The target was a DUF3224 family protein from Gammaproteobacteria.

Target sequence: MQLKGRFQITNWQESVITSFEQGAKLSKALVSQSYSGNITGSSEVQYQLNYETTGNACFNGFEFISGKLGDAPCQLTLKHDGTFEKGVAKSQFVIISSATHPELLGVTGLFTSGEAGQASYLMG

Starting nanobody (VHH), numbered sequentially along the chain: QLQLVESGGGLVQAGGSLRLSCTASGSDRIMGWFRQGPGKEREFVAVIFGNGSNAYYVDSVKGRFTISRDNAKNTLYLQMNSLKSEDTAVYYCAAEITIFGLATYWGKGTRVTVSS

Backbone model:
């Protein structure tokens, strides 16, 4: 079973933890998202981001999705490991917790950013 | 508080060139250019990272537009060559662009009109 769709960032609050020379920095972000596709609903994400002097970055974080899968309530916690390179954010993630769908524990997925705060996701 | 001020827009014939400028404080910020054509949503044009090491462009402007920055002057540039009528838009300078292409700071825009 593959789950796919899109999400839209609805809020992004980022703050610098540590500044380095030439624009490199360590940041954290609190992010809100709206999901469509096989999963509908909203999510909250906490990222840590390390920006290189080039502007490329890596990030990791945890996401909690609350919504529906089909007609059933769906709550998933995802662990993200991602990169930002060539203007594109990508993540490989794993579902690490779900009270509603324990059969999805350990399922991996990915997202790839598009334009204007959108991304496509695929799980399973 | 970051202020962004664009300049360099105007009327130009197709095939012509313009150079846009944007003055900003803070030389280490991720900056870029967006545009909004008549009746359209604002779209990404170009972004430059760090001290100018990497730049990325929307496909429709690759090979025609060049983004650059001069950190000594706190100025971001967009060199637009081989202009087409579809490049007609208000061009916005933007700063503190997130990894999903959302910007915290925006200029007021400069209008570019490309006539045939």

All structures were computed models, and all binding outcomes were predictions drawn from them rather than measurements.

Trial 1 introduced binder mutations F49T, G50Q and Y56E. F49 had rested against target G55 and F84, G50 had grazed target Q22 and T53 to G55, and Y56 had hydrogen-bonded to the backbone of target K86. The outcome was a predicted loss of binding. The variant could not be placed reliably, and no single mutation could be blamed.

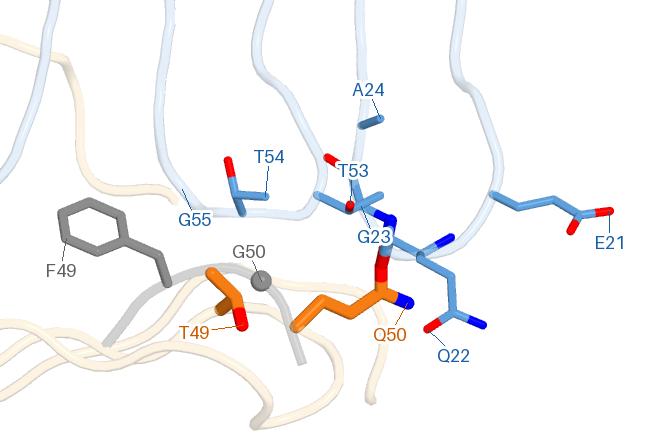
F49T and G50Q near target Q22 and T53 to G55, with old side chains gray, new ones orange and target residues blue. These views use one predicted model apiece and draw its polar contacts as dashes; some don't hold up in repeat predictions, and the text doesn't count them.

Trial 2 tested F49R alone, replacing the ring beside target G55 and F84. The variant was expected to fall short of the current lead, still the starting design. No dependable pose emerged; a charged side chain probably suited the nonpolar face of target F84 poorly.

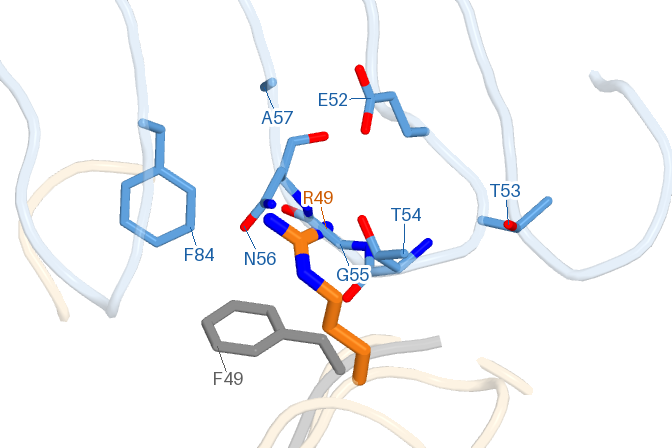
F49R in an overlay of the two designs, beside target G55 and F84.

Trial 3 combined N51A and T98N. N51 had brushed target Q22 and T53, while T98 had lain against target W12. The variant was predicted to associate more readily and became the current lead. A51 only grazed target T53, and N98 stayed against target W12, so the contacts did not explain the gain.

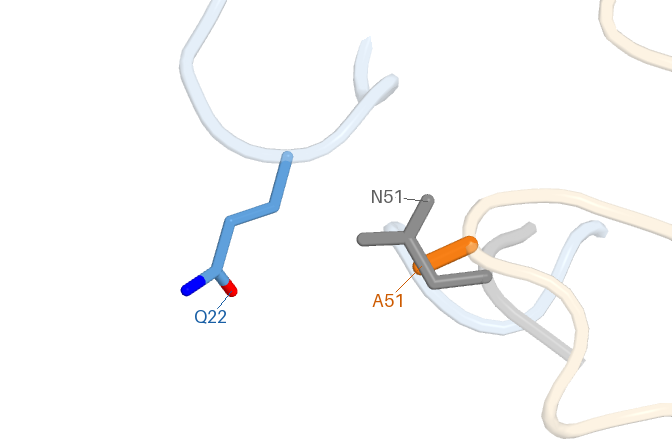
N51A beside target Q22.

Trial 4 made F49H, N54H and F100Y. F49 had contacted target G55 and F84, and N54 had hydrogen-bonded to the backbone of target T54. F100 had occupied a pocket of target F7, I9, W12, A89, F111, S113 and G117, with a main-chain hydrogen bond to G117. The predicted outcome was a large loss of binding. No reliable complex formed, possibly because polar groups had entered largely hydrophobic sites.

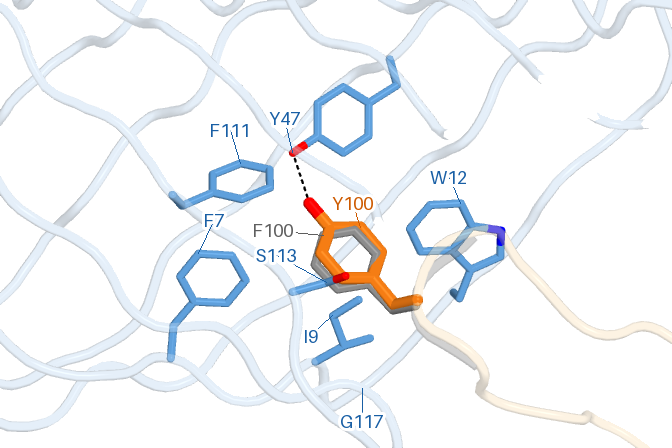
F100Y among target F7, I9, W12 and F111.

Trial 5 introduced R29D, I30R and F49L. R29 had touched target G23, I30 target Y51, and F49 target G55 and F84. The variant was expected to surpass the current lead in binding, and all three mutations were kept. D29 formed a salt bridge with target K25, R30 stayed on target Y51, and binder L49 retained target F84. The new charge pair may have helped, but its effect was not isolated.

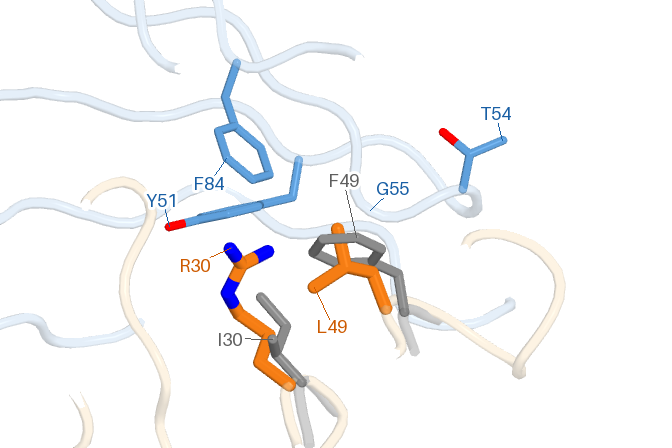
F49L and I30R beside target Y51, G55 and F84.

Trial 6 combined G50N, F100Y and G101V. G50 had skimmed target T53 to G55, F100 had filled its pocket, and G101 had lacked a steady partner. The variant was predicted to associate far less readily than the current lead. N50 hydrogen-bonded to the backbone of target T53 and T54, Y100 kept the pocket contacts, and V101 grazed target G87, but D29 lost its salt bridge. Burying the tyrosine hydroxyl may have cost more than the new bonds returned.

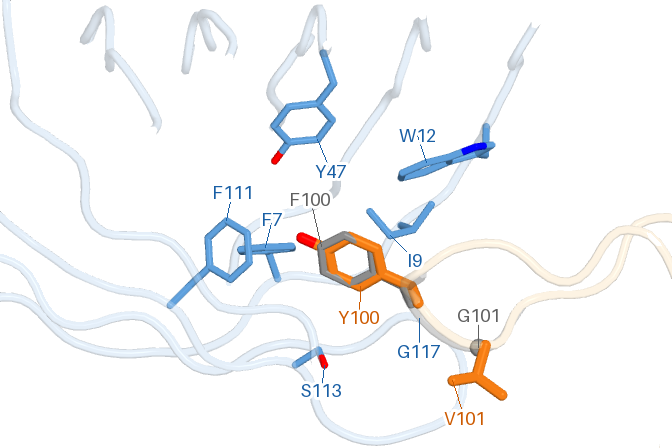
F100Y and G101V with target F7, W12, F111 and G117.

Trial 7 made G52E and N54T. G52 had made no stable contact, whereas N54 had bonded to the backbone of target T54. The outcome was a predicted gain in binding, and both mutations were carried forward. E52 hydrogen-bonded to target T53 and lay against target T53 and T54, while binder T54 preserved the backbone bond. The added contacts made E52 the likelier contributor.

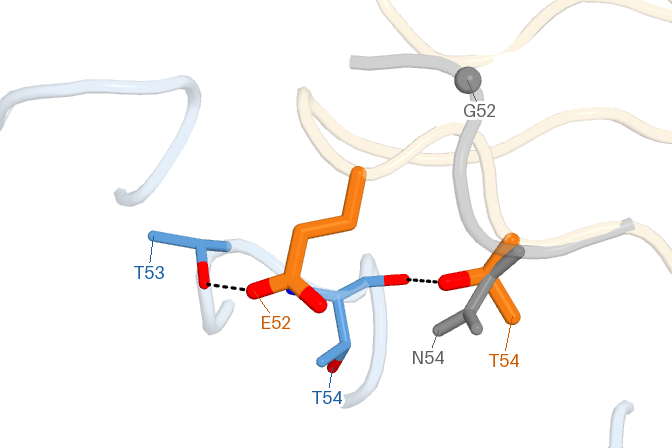
G52E and N54T in an overlay of the two designs, beside target T53 and T54.

Trial 8 tested R30G. In the current lead, R30 leaned on target Y51 and hydrogen-bonded to the backbone of target G55. The variant was expected to fall far short in binding. G30 held no steady contact, and binder Y56 lost a hydrogen bond to target N56. Arginine apparently supplied both the reach to cover an aromatic ring and a donor for the backbone.

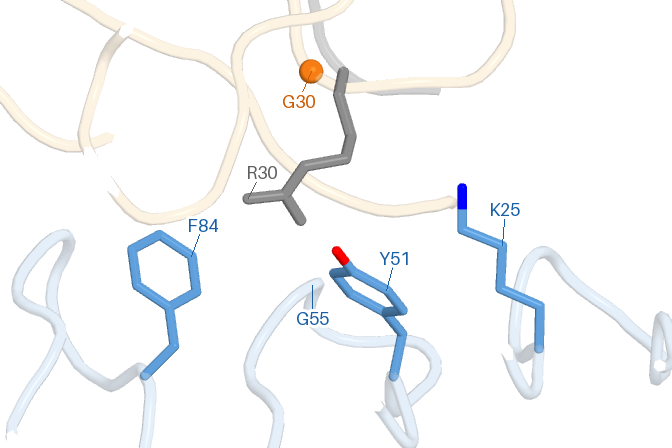
R30G near target Y51, G55 and F84.

Trial 9 paired Y56D with F100S. Y56 had rested on target K86 and G87, hydrogen-bonding to target N56 and the K86 backbone, while F100 had sat in its pocket. The variant was predicted to associate far less readily than the current lead. Its placement was uncertain; two small polar residues probably could not replace the surface the rings had buried.

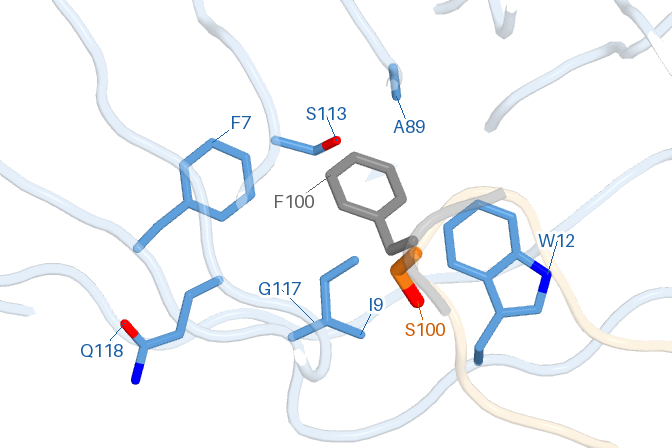
F100S among target F7, I9, W12 and G117.

Trial 10 introduced L49V and I99M. Binder L49 had touched target F84, and I99 had nestled among target W12, L49, Y51, F59, F84 and A89. The computed outcome was a large loss of binding. No trustworthy pose resulted. Both replacements were nonpolar, suggesting that shape mattered at one or both sites.

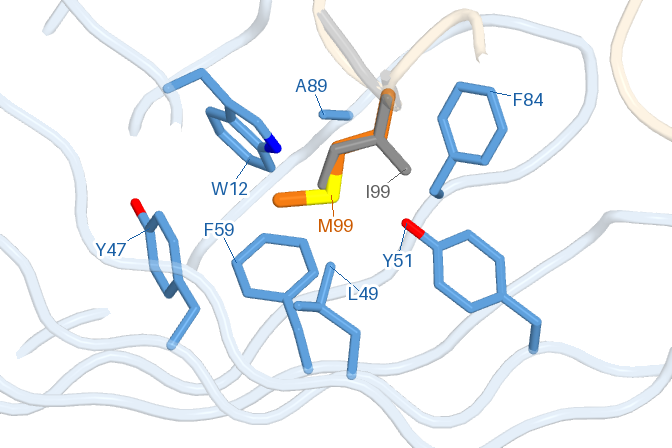
I99M among target W12, L49, Y51, F59 and F84.

Trial 11 made R30Y, Y56W and I99F. R30 had engaged target Y51 and G55, Y56 target N56, K86 and G87, and I99 the hydrophobic cluster around target F59. The variant was expected to fall far below the current lead in binding. It could not be positioned with confidence, perhaps because the bulkier rings crowded closely fitted sites.

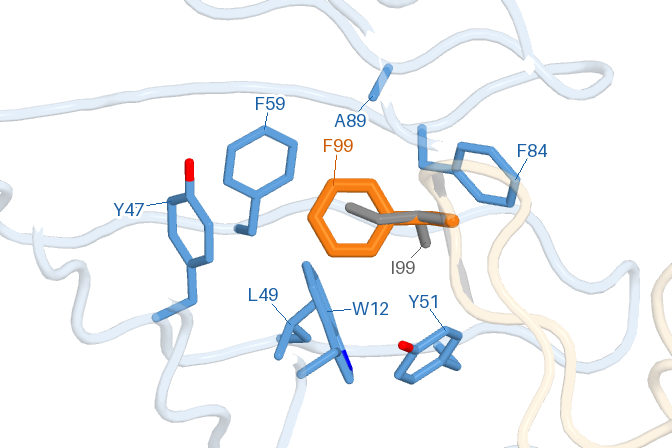
I99F among target W12, Y51, F59 and F84.

Trial 12 combined R30K, L49P and G50S. R30 had contacted target Y51 and G55, binder L49 target F84, and G50, faintly, target T53 to G55. The variant was predicted to associate far less readily than the current lead. K30 merely brushed target F84, P49 grazed target G55, and S50 had no steady partner. Binder A51, E52 and T54 lost hydrogen bonds to target T53 and T54, suggesting a distorted binder loop, possibly from the proline.

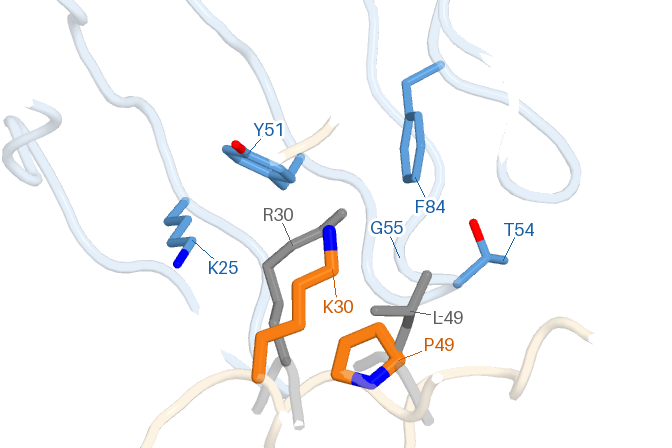
R30K and L49P near target Y51, G55 and F84.

Trial 13 tested T54L, replacing the binder threonine that hydrogen-bonded to the backbone of target T54. The outcome was a predicted loss of binding. Leucine lay against the same residue without the bond, implying that a polar group served better here than added nonpolar surface.

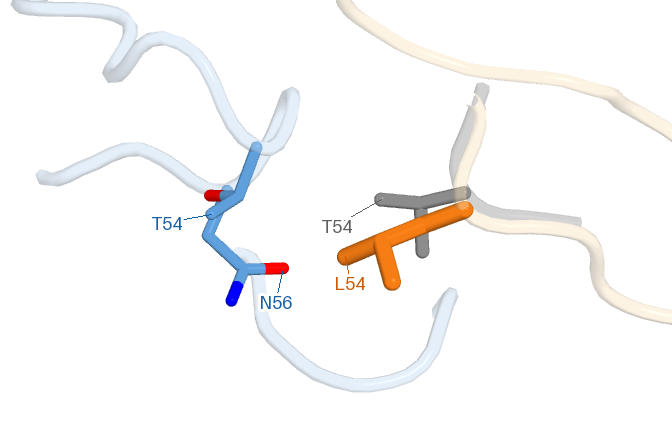
T54L beside target T54 and N56.

Trial 14 introduced A51G, N98E and F100D. A51 had touched target Q22 and shared a main-chain hydrogen bond with target T53, N98 had met target W12, and F100 had filled its pocket. The variant was expected to fall far short of the current lead. No credible pose was found; the cost of placing aspartate in a hydrophobic pocket was one plausible cause.

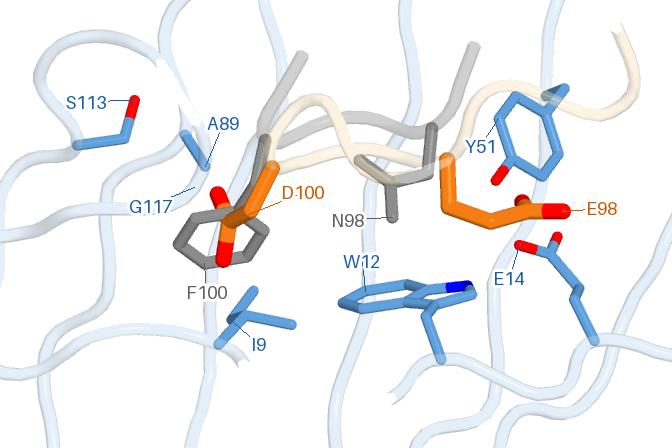
F100D and N98E near target I9, W12 and E14.

Trial 15 made G50A, Y56F and F100G. G50 had skimmed target T53 to G55, Y56 had bonded to target N56 and K86, and F100 had occupied its pocket. The variant was predicted to associate far less readily than the current lead. Its pose was unresolved, perhaps reflecting removal of both the pocket-filling ring and the tyrosine hydroxyl.

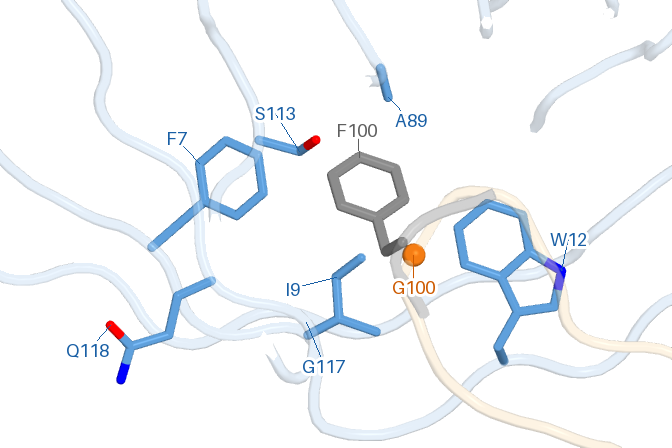
F100G among target F7, I9, W12 and G117.

Trial 16 tested G101F, at a glycine with no lasting target contact. The outcome was a predicted gain in binding, and the variant became the current lead. F101 settled against target F84 and G87. The added aromatic packing appeared to outweigh the loss of the hydrogen bond between binder Y56 and target N56.

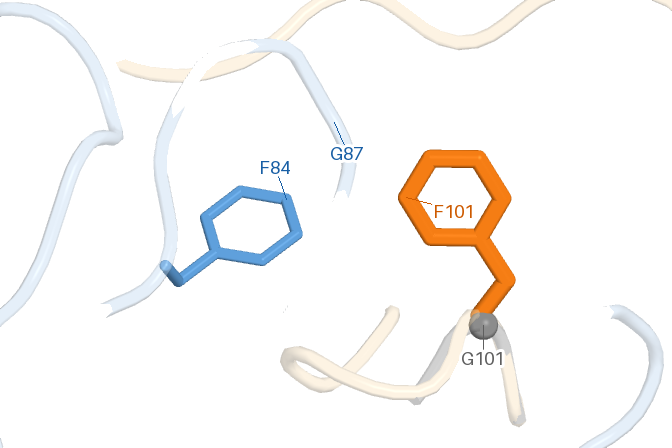
G101F beside target F84 and G87.

Trial 17 paired E52R with F101G. E52 had hydrogen-bonded to target T53 and touched target T54, while F101 had covered target F84 and G87. The variant was expected to fall far short of the current lead. R52 retained only contact with target T54, and G101 just reached target A116. Undoing the preceding gain probably explained part of the loss, and the missing bonds to target T53 may have deepened it.

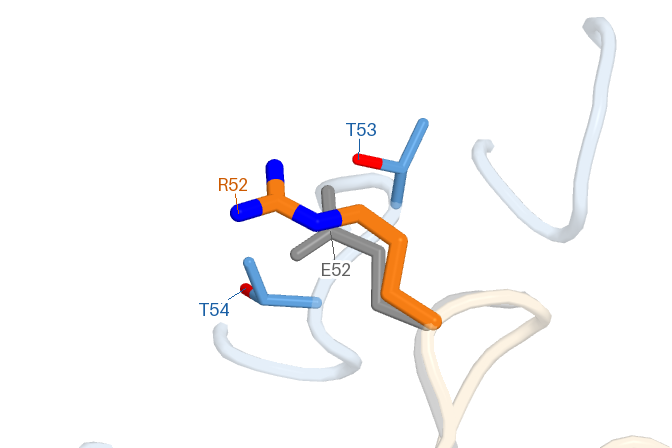
E52R beside target T53 and T54.

The best design came from trial 16 and was predicted to bind far better than the start, with a confidently modelled interface. It carried R29D, I30R, F49L, N51A, G52E, N54T, T98N and G101F.

Final sequence: QLQLVESGGGLVQAGGSLRLSCTASGSDDRMGWFRQGPGKEREFVAVILGAESTAYYVDSVKGRFTISRDNAKNTLYLQMNSLKSEDTAVYYCAAEINIFFLATYWGKGTRVTVSS

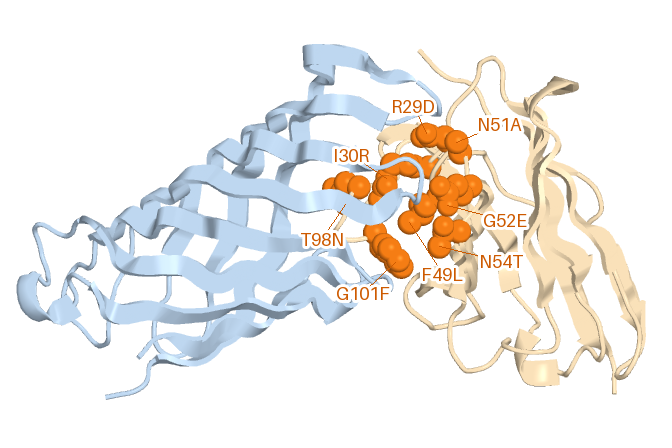
The final complex, with the target pale blue, the binder pale orange and side chains that differ from the start as orange spheres.

Overall, the predictions favored a hydrophobic binder segment at positions 99 to 102: isoleucine in the cluster around target F59, phenylalanine in the pocket by target F7 and F111, another phenylalanine over target F84 and G87, and leucine, never varied, against target I9, A116 and G117. Around it, they favored arginine at binder position 30 to span target Y51 and G55, leucine at 49 against target F84, and tyrosine at 56 against target K86. Binder A51, E52 and T54 supplied hydrogen bonds along the target loop at T53 and T54.

Single mutations argued against removing the side chain at binder position 30, placing arginine at 49, or giving up the hydrogen bond at 54. Combined mutations argued, less conclusively, against reshaping I99, putting polar or small residues at 100, enlarging G50, or replacing Y56.